Q: Which surface does the nanobody cover on UPF0102 protein GX907_04390, from a Clostridiaceae bacterium?
The target sequence is MSDGELSKRELGRYIEDQAIEILNQRGYILIQRNWWLRSYGEIDIIMAKDQVVCFVEVRGRRMATCTDIYGGAAASLSAEKRRRLRNLATVWLRRNRPDATAELLAFAAEHDSSGRIVNWELIPIM
The starting nanobody, our first baseline, is QVQLVESGGGLVQPGRSLRLSCAASGYTIGSSIMAWYRQAPGKQRELVASINDDGTAGYADSVKGRFTISRDNGKNTVYLQMNSLKPEDTAVYYCNVFLGPYWGQGTQVTVSS

Modelled complex:
């Protein structure tokens, strides 16, 4: 067990793994992860629920102490980031399922020092 | 003309295993995301498992740990290994391209004591 000694890359993967499991328990099924379009960007997680393709951006923040910057707009993404995610999703859909209904979602996670998710929220990306 | 032919279903006792096959013709499954669905009487068809071209697989929570999806692109075939079958797994099982429009007749799986 790597208590708080996870590299940034390992922590990110651990948070993504937990997000996938949390969503799987709520009826989402993993389709693809870490899909990237060279020179443009990456989609963290692609899942399905019912007949809807869900493109999920995972965002993690450590909840260390009361003296840290408190929550606020953890769910907020910049307009540029939202546009890039929509473009990536559009490319993925055109290559795989051009007629599918799709949603873009942010999985906003708060985690403890060992990387365990303690709070999360699933937020539509417009 | 695209055809998907499911086979391997049957009547089995709880705890037993079945292996389903899905042979595709008129369509090369190569780089496609393939999926297994099931439909129980009176319920909507639900996604059970998916597999993409790099072998990444996803499963409904109710079957995870018991079912394994696989593909053989050389045989243009997708498989579903179903272990530790439960009465709740009783359904007609279908394969398809993920969210695709072409449905075969499916194969009936019945798990009953």
């Amino acid at each position: 067990m790597s208590d708080g000694e996870l590299s940034k890359r390992e922590l990110g993967r651990y948070i993504e793994d937990q997000a996938i499991e949390i969503l799987n328990q709520r009826g989402y099924i993993l389709i693809q992860r870490n899909w990237w379009l060279r020179s443009y960007g990456e989609i963290d997680i692609i899942m399905a629920k019912d007949q809807v393709v869900c493109f999920v951006e995972v965002r993690g923040r450590r909840m260390a102490t009361c003296t840290d910057i408190y929550g606020g707009a953890a769910a907020s993404l910049s307009a540029e980031k939202r546009r890039r995610l929509r473009n990536l999703a559009t490319v993925w859909l055109r290559r795989n399922r051009p007629d599918a209904t799709a949603e873009l979602l942010a999985f906003a996670a708060e985690h403890d020092s060992s990387g365990r998710i303690v709070n999360w929220e699933l937020i539509p990306i417009m | 003309q695209v055809q998907l032919v499911e086979s391997g279903g049957g009547l089995v006792q709880p705890g037993r295993s079945l292996r389903l096959s899905c042979a595709a013709s008129g369509y090369t499954i190569g780089s496609s995301i393939m999926a297994w669905y099931r439909q129980a009487p009176g319920k909507q068809r639900e996604l059970v498992a998916s597999i993409n071209d790099d072998g990444t697989a996803g499963y409904a929570d109710s079957v995870k740990g018991r079912f394994t999806i696989s593909r053989d692109n050389g045989k243009n075939t997708v498989y579903l290994q179903m272990n530790s079958l439960k009465p709740e797994d009783t359904a007609v099982y279908y394969c398809n391209v993920f969210l695709g429009p072409y449905w075969g007749q499916g194969t009936q799986v019945t798990v009953s004591s």

A: Numbering each chain sequentially, CDR2 lies along the target strand I29 to Q32, while framework residues meet helix residues E21, N24 and Q25. CDR1 touches the target's I31 and W92, and CDR3 reaches its I31, A48, Q51, V53 and R97. All structures and binding effects here are computed and would need testing by experiment.

Q: What do the changes S50T and G58R in CDR2 do?

A: They are predicted to destabilize the complex greatly. The binder's S50 hydrogen-bonds to the target's L30 backbone, and G58 grazes target I29 and L30. The variant has no reliable pose, and this trial cannot separate the two changes.

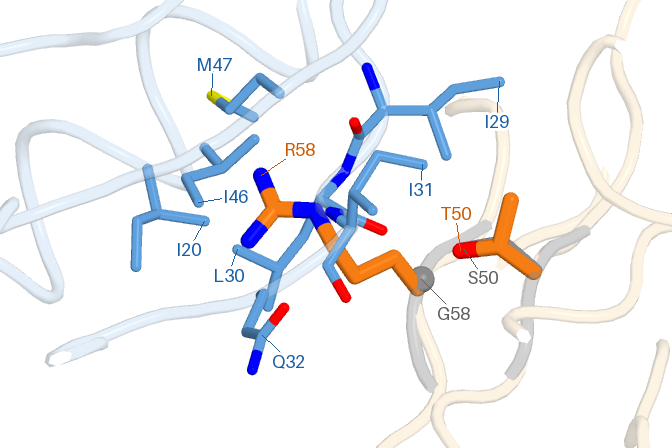
S50T and G58R are overlaid on the baseline pose near target I29, L30 and I31, with old side chains gray, new ones orange and target residues blue. The close-ups each come from a single predicted structure, whose polar contacts are dashed; the text goes by what most predictions agree on, which may be fewer bonds.

Q: What about G100S in CDR3?

A: It is predicted to destabilize the complex severely. Glycine brushes the target's R97, whereas serine makes no lasting contact. Binder L99 replaces F98 against target V53, and binder A60 leaves target I29. These shifts hardly explain so large an effect.

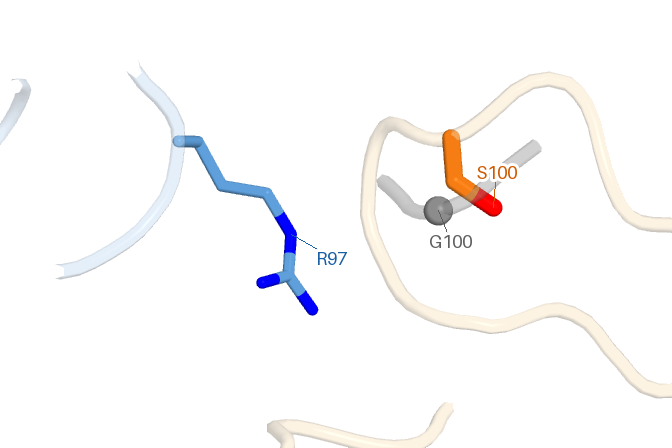
G100S is shown beside target R97.

Q: And S50G with L99I?

A: A large destabilization is predicted, with no dependable pose. Glycine removes the hydroxyl that bonds to the target's L30 backbone, and isoleucine reshapes a CDR3 side chain resting on target Q51 and R97. Either could be responsible.

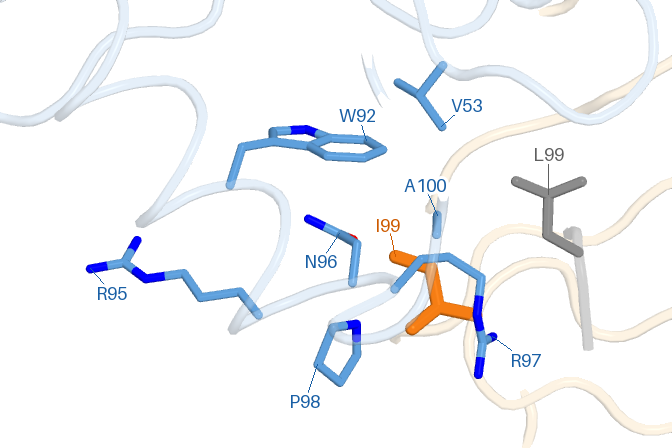
L99I is overlaid on the baseline pose near target V53, N96 and R97.

Q: How do L99W and G100Y fare?

A: The pair is predicted to destabilize the complex. Tryptophan keeps leucine's contacts with target Q51 and R97, while tyrosine loses glycine's light touch on R97. Binder F98 gains packing on R97, but binder N52 loses its hydrogen bond to the target's I31 backbone. The added bulk may shift CDR2 indirectly.

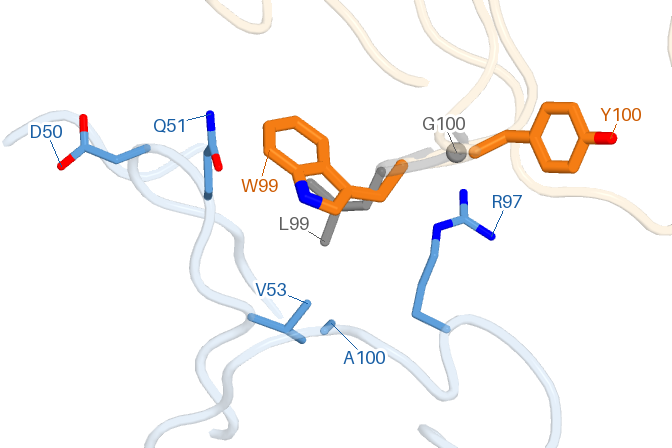
L99W and G100Y are shown with target Q51, V53 and R97.

Q: What does G30S do in CDR1?

A: Predicted stability is about the same. Neither residue holds a contact with the target. Binder T56 settles against target L30, but the starting design remains the baseline.

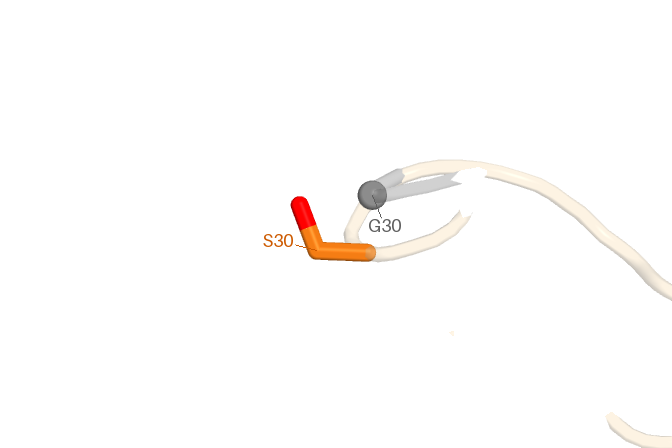
G30S is shown with no target residue near enough to draw.

Q: What about S50T with A57T in CDR2?

A: This pair is predicted to stabilize the complex and becomes the baseline. T50 keeps the hydrogen bond to the target's L30 backbone and adds packing on target I31, plausibly through its extra methyl group. T57, like alanine, only skims L30. Binder N52 also gains a hydrogen bond to target Q32, and binder T56 meets L30. Neither change can take sole credit.

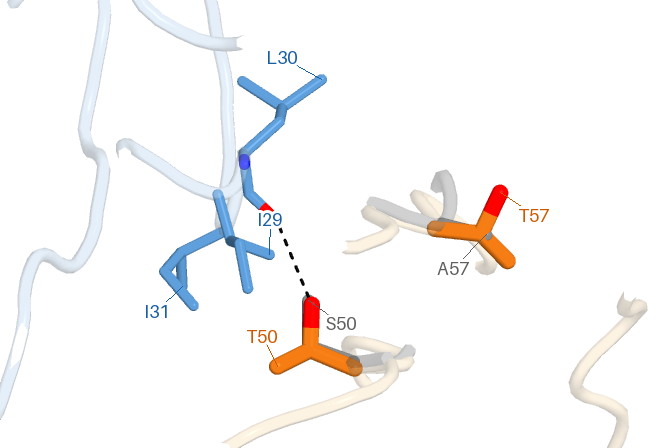
S50T and A57T are shown with target I29, L30 and I31.

Q: And T28S in CDR1?

A: It is predicted to leave stability essentially unchanged, so it is not kept. Neither threonine nor serine engages the target consistently.

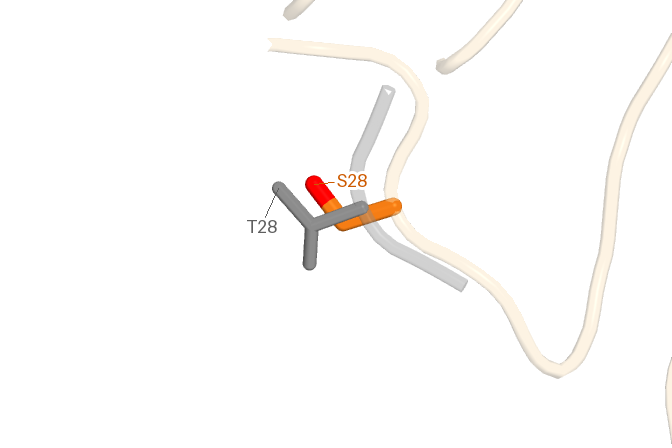
T28S is shown with no target residue within drawing range.

Q: What happens with N52S in CDR2?

A: The change is predicted to stabilize the complex, and it joins the baseline. Serine preserves the hydrogen bond to the target's I31 backbone and rests against target Q32 instead of bonding to it. The binder's D53 and D54 now hydrogen-bond to Q32, and T56 packs against it. The shorter side chain may let the loop close around that glutamine.

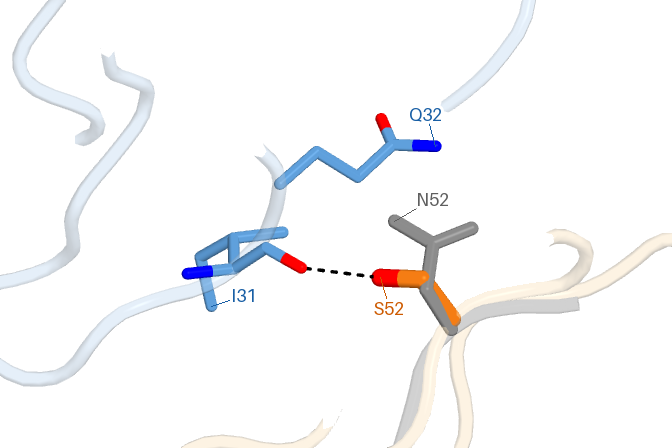
N52S is shown with target I31 and Q32.

Q: How about Y59I in CDR2 with F98H in CDR3?

A: Together they are predicted to destabilize the complex. Binder position 59 keeps its backbone hydrogen bond to target N24. H98 retains its backbone bond to target R97, but abandons phenylalanine's hydrophobic partners, target I31, A48 and V53, to lie against N96 and R97 and bond to the N96 backbone. Binder Y37 gains contacts with target D50 and Q51, and binder L99 swaps packing on Q51 for a backbone bond. The lost hydrophobic packing is a likely cost, though F98H is not tested alone.

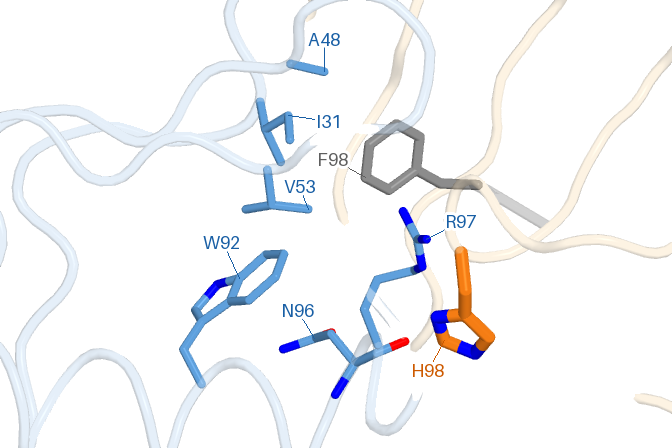
F98H is shown with target I31, A48, V53, N96 and R97.

Q: What does G58F do?

A: A large destabilization is predicted, and no trustworthy pose emerges. Glycine sits close to target I29 and L30, where a ring probably cannot fit.

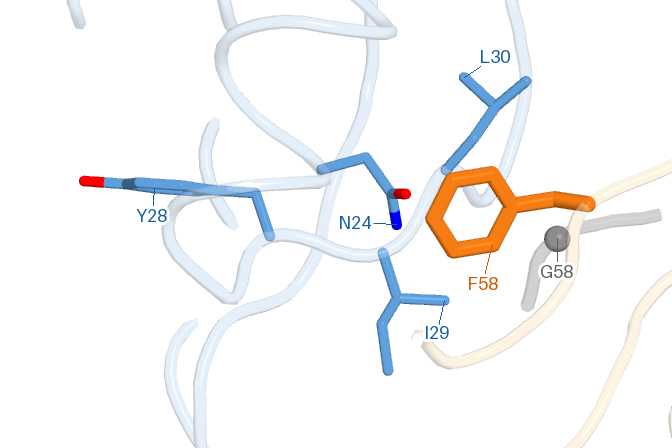
G58F is shown with target N24, Y28, I29 and L30.

Q: And T50Y?

A: It is predicted to destabilize the complex greatly, leaving the pose uncertain. Threonine bonds to the target's L30 backbone and touches I31 at close range. Tyrosine also has a hydroxyl, but probably holds it too far out on too bulky a side chain.

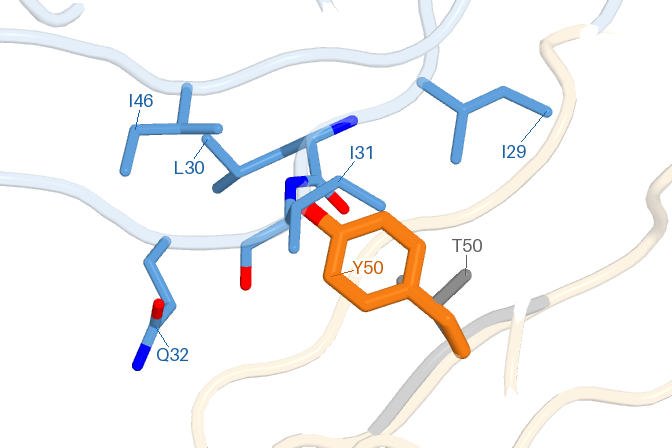
T50Y is overlaid on the baseline pose near target L30, I31 and Q32.

Q: What about Y59K with G100Q?

A: Predicted stability hardly moves, and the baseline stands. K59 keeps the backbone bond to target N24, and Q100 brushes target R97 as glycine does. Glycine is thus not essential at binder position 100, at least in this pairing, and the serine result stays unexplained.

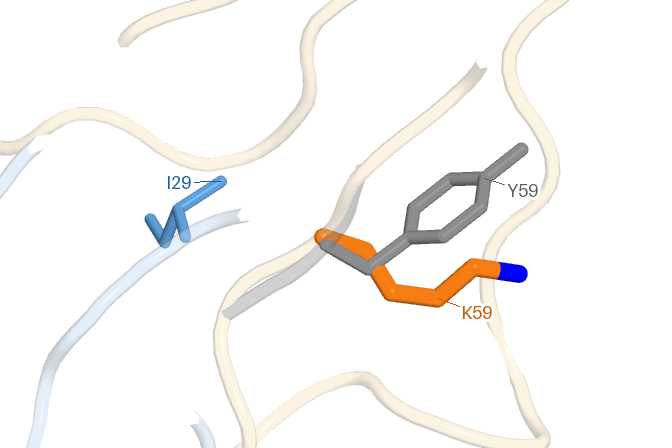
Y59K is shown beside target I29.

Q: How does G58Q fare?

A: It is predicted to destabilize the complex severely, with no credible pose. A flexible, polar side chain seems to fit beside target I29 and L30 no better than a ring.

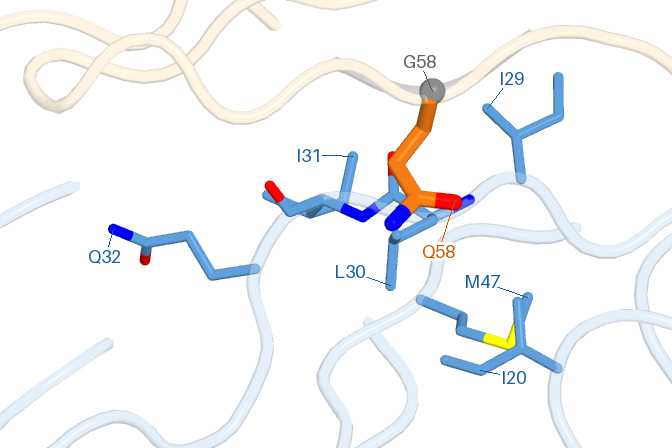
G58Q is overlaid on the baseline pose near target I29, L30 and I31.

Q: What about Y59N?

A: The prediction is neutral, so tyrosine stays. The hydrogen bond to target N24 persists, and because it uses the binder's backbone, it can survive different side chains.

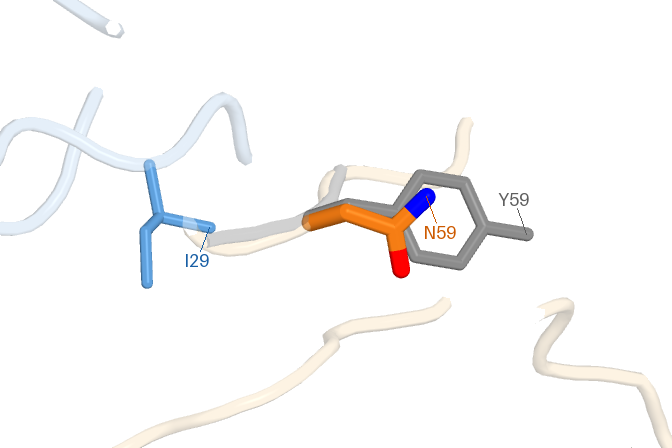
Y59N is shown beside target I29.

Q: And G58T?

A: Here too a large destabilization is predicted, without a reliable pose. Even threonine may crowd target I29 and L30, or the binder may need a backbone shape that glycine adopts most easily.

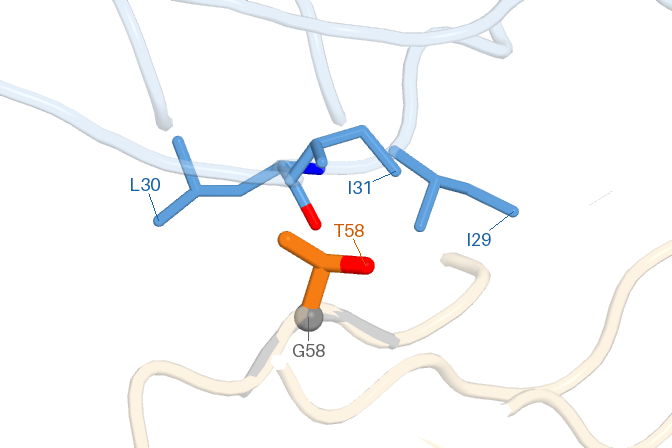
G58T is overlaid on the baseline pose near target I29, L30 and I31.

Q: What does S52T do?

A: It is predicted to destabilize the complex. Threonine leans on target I31 but loses serine's bond to that residue's backbone and its contact with Q32. Binder D53 and D54 lose their bonds to Q32, and binder T56 leaves target L30. The added methyl group probably disturbs the loop's close fit.

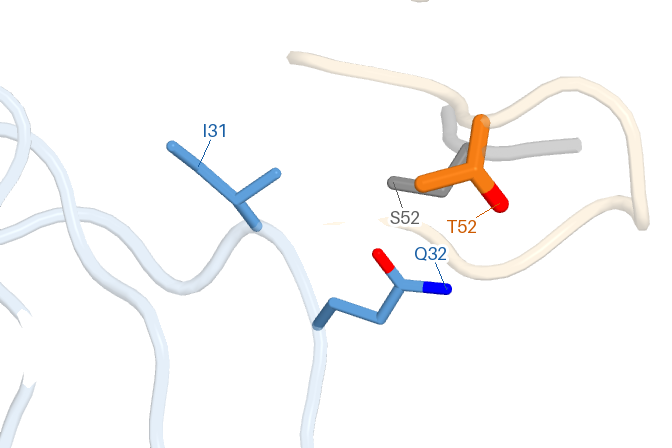
S52T is shown with target I31 and Q32.

Q: Which design comes out best overall?

A: The one carrying S50T, N52S and A57T, which is predicted to form a far more stable complex than the start, with a confidently modelled interface.
Its sequence is QVQLVESGGGLVQPGRSLRLSCAASGYTIGSSIMAWYRQAPGKQRELVATISDDGTTGYADSVKGRFTISRDNGKNTVYLQMNSLKPEDTAVYYCNVFLGPYWGQGTQVTVSS

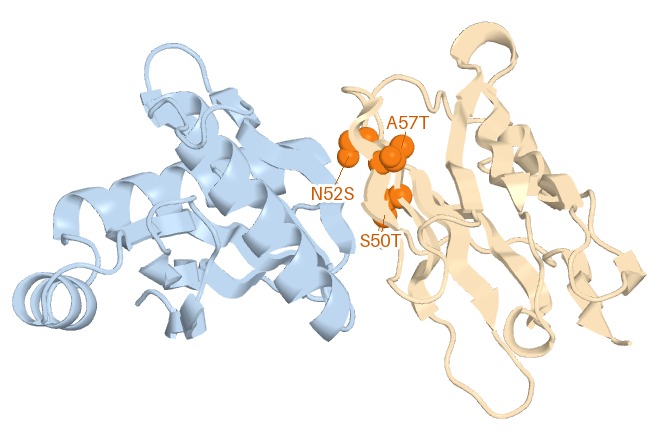
The final complex is shown with the target pale blue, the binder pale orange and the changed side chains as orange spheres.

Q: What does this target want from a binder?

A: The predictions favor a close CDR2 fit along the target strand I29 to Q32. In the binder, that means a small hydroxyl side chain at 50, serine at 52 and glycine at 58, with D53 and D54 bonding to target Q32. They also favor keeping F98 against the hydrophobic target residues I31, A48 and V53, and L99 against Q51 and R97, though neither is changed alone. Binder I33, L47 and A60 add packing and K64 forms a salt bridge with target E21, all untested by changes.

Binder positions 28, 30 and 59 appear tolerant, while 100 gives mixed results. The predictions argue against bulk at 50, branching at 52 and every side chain tried at 58.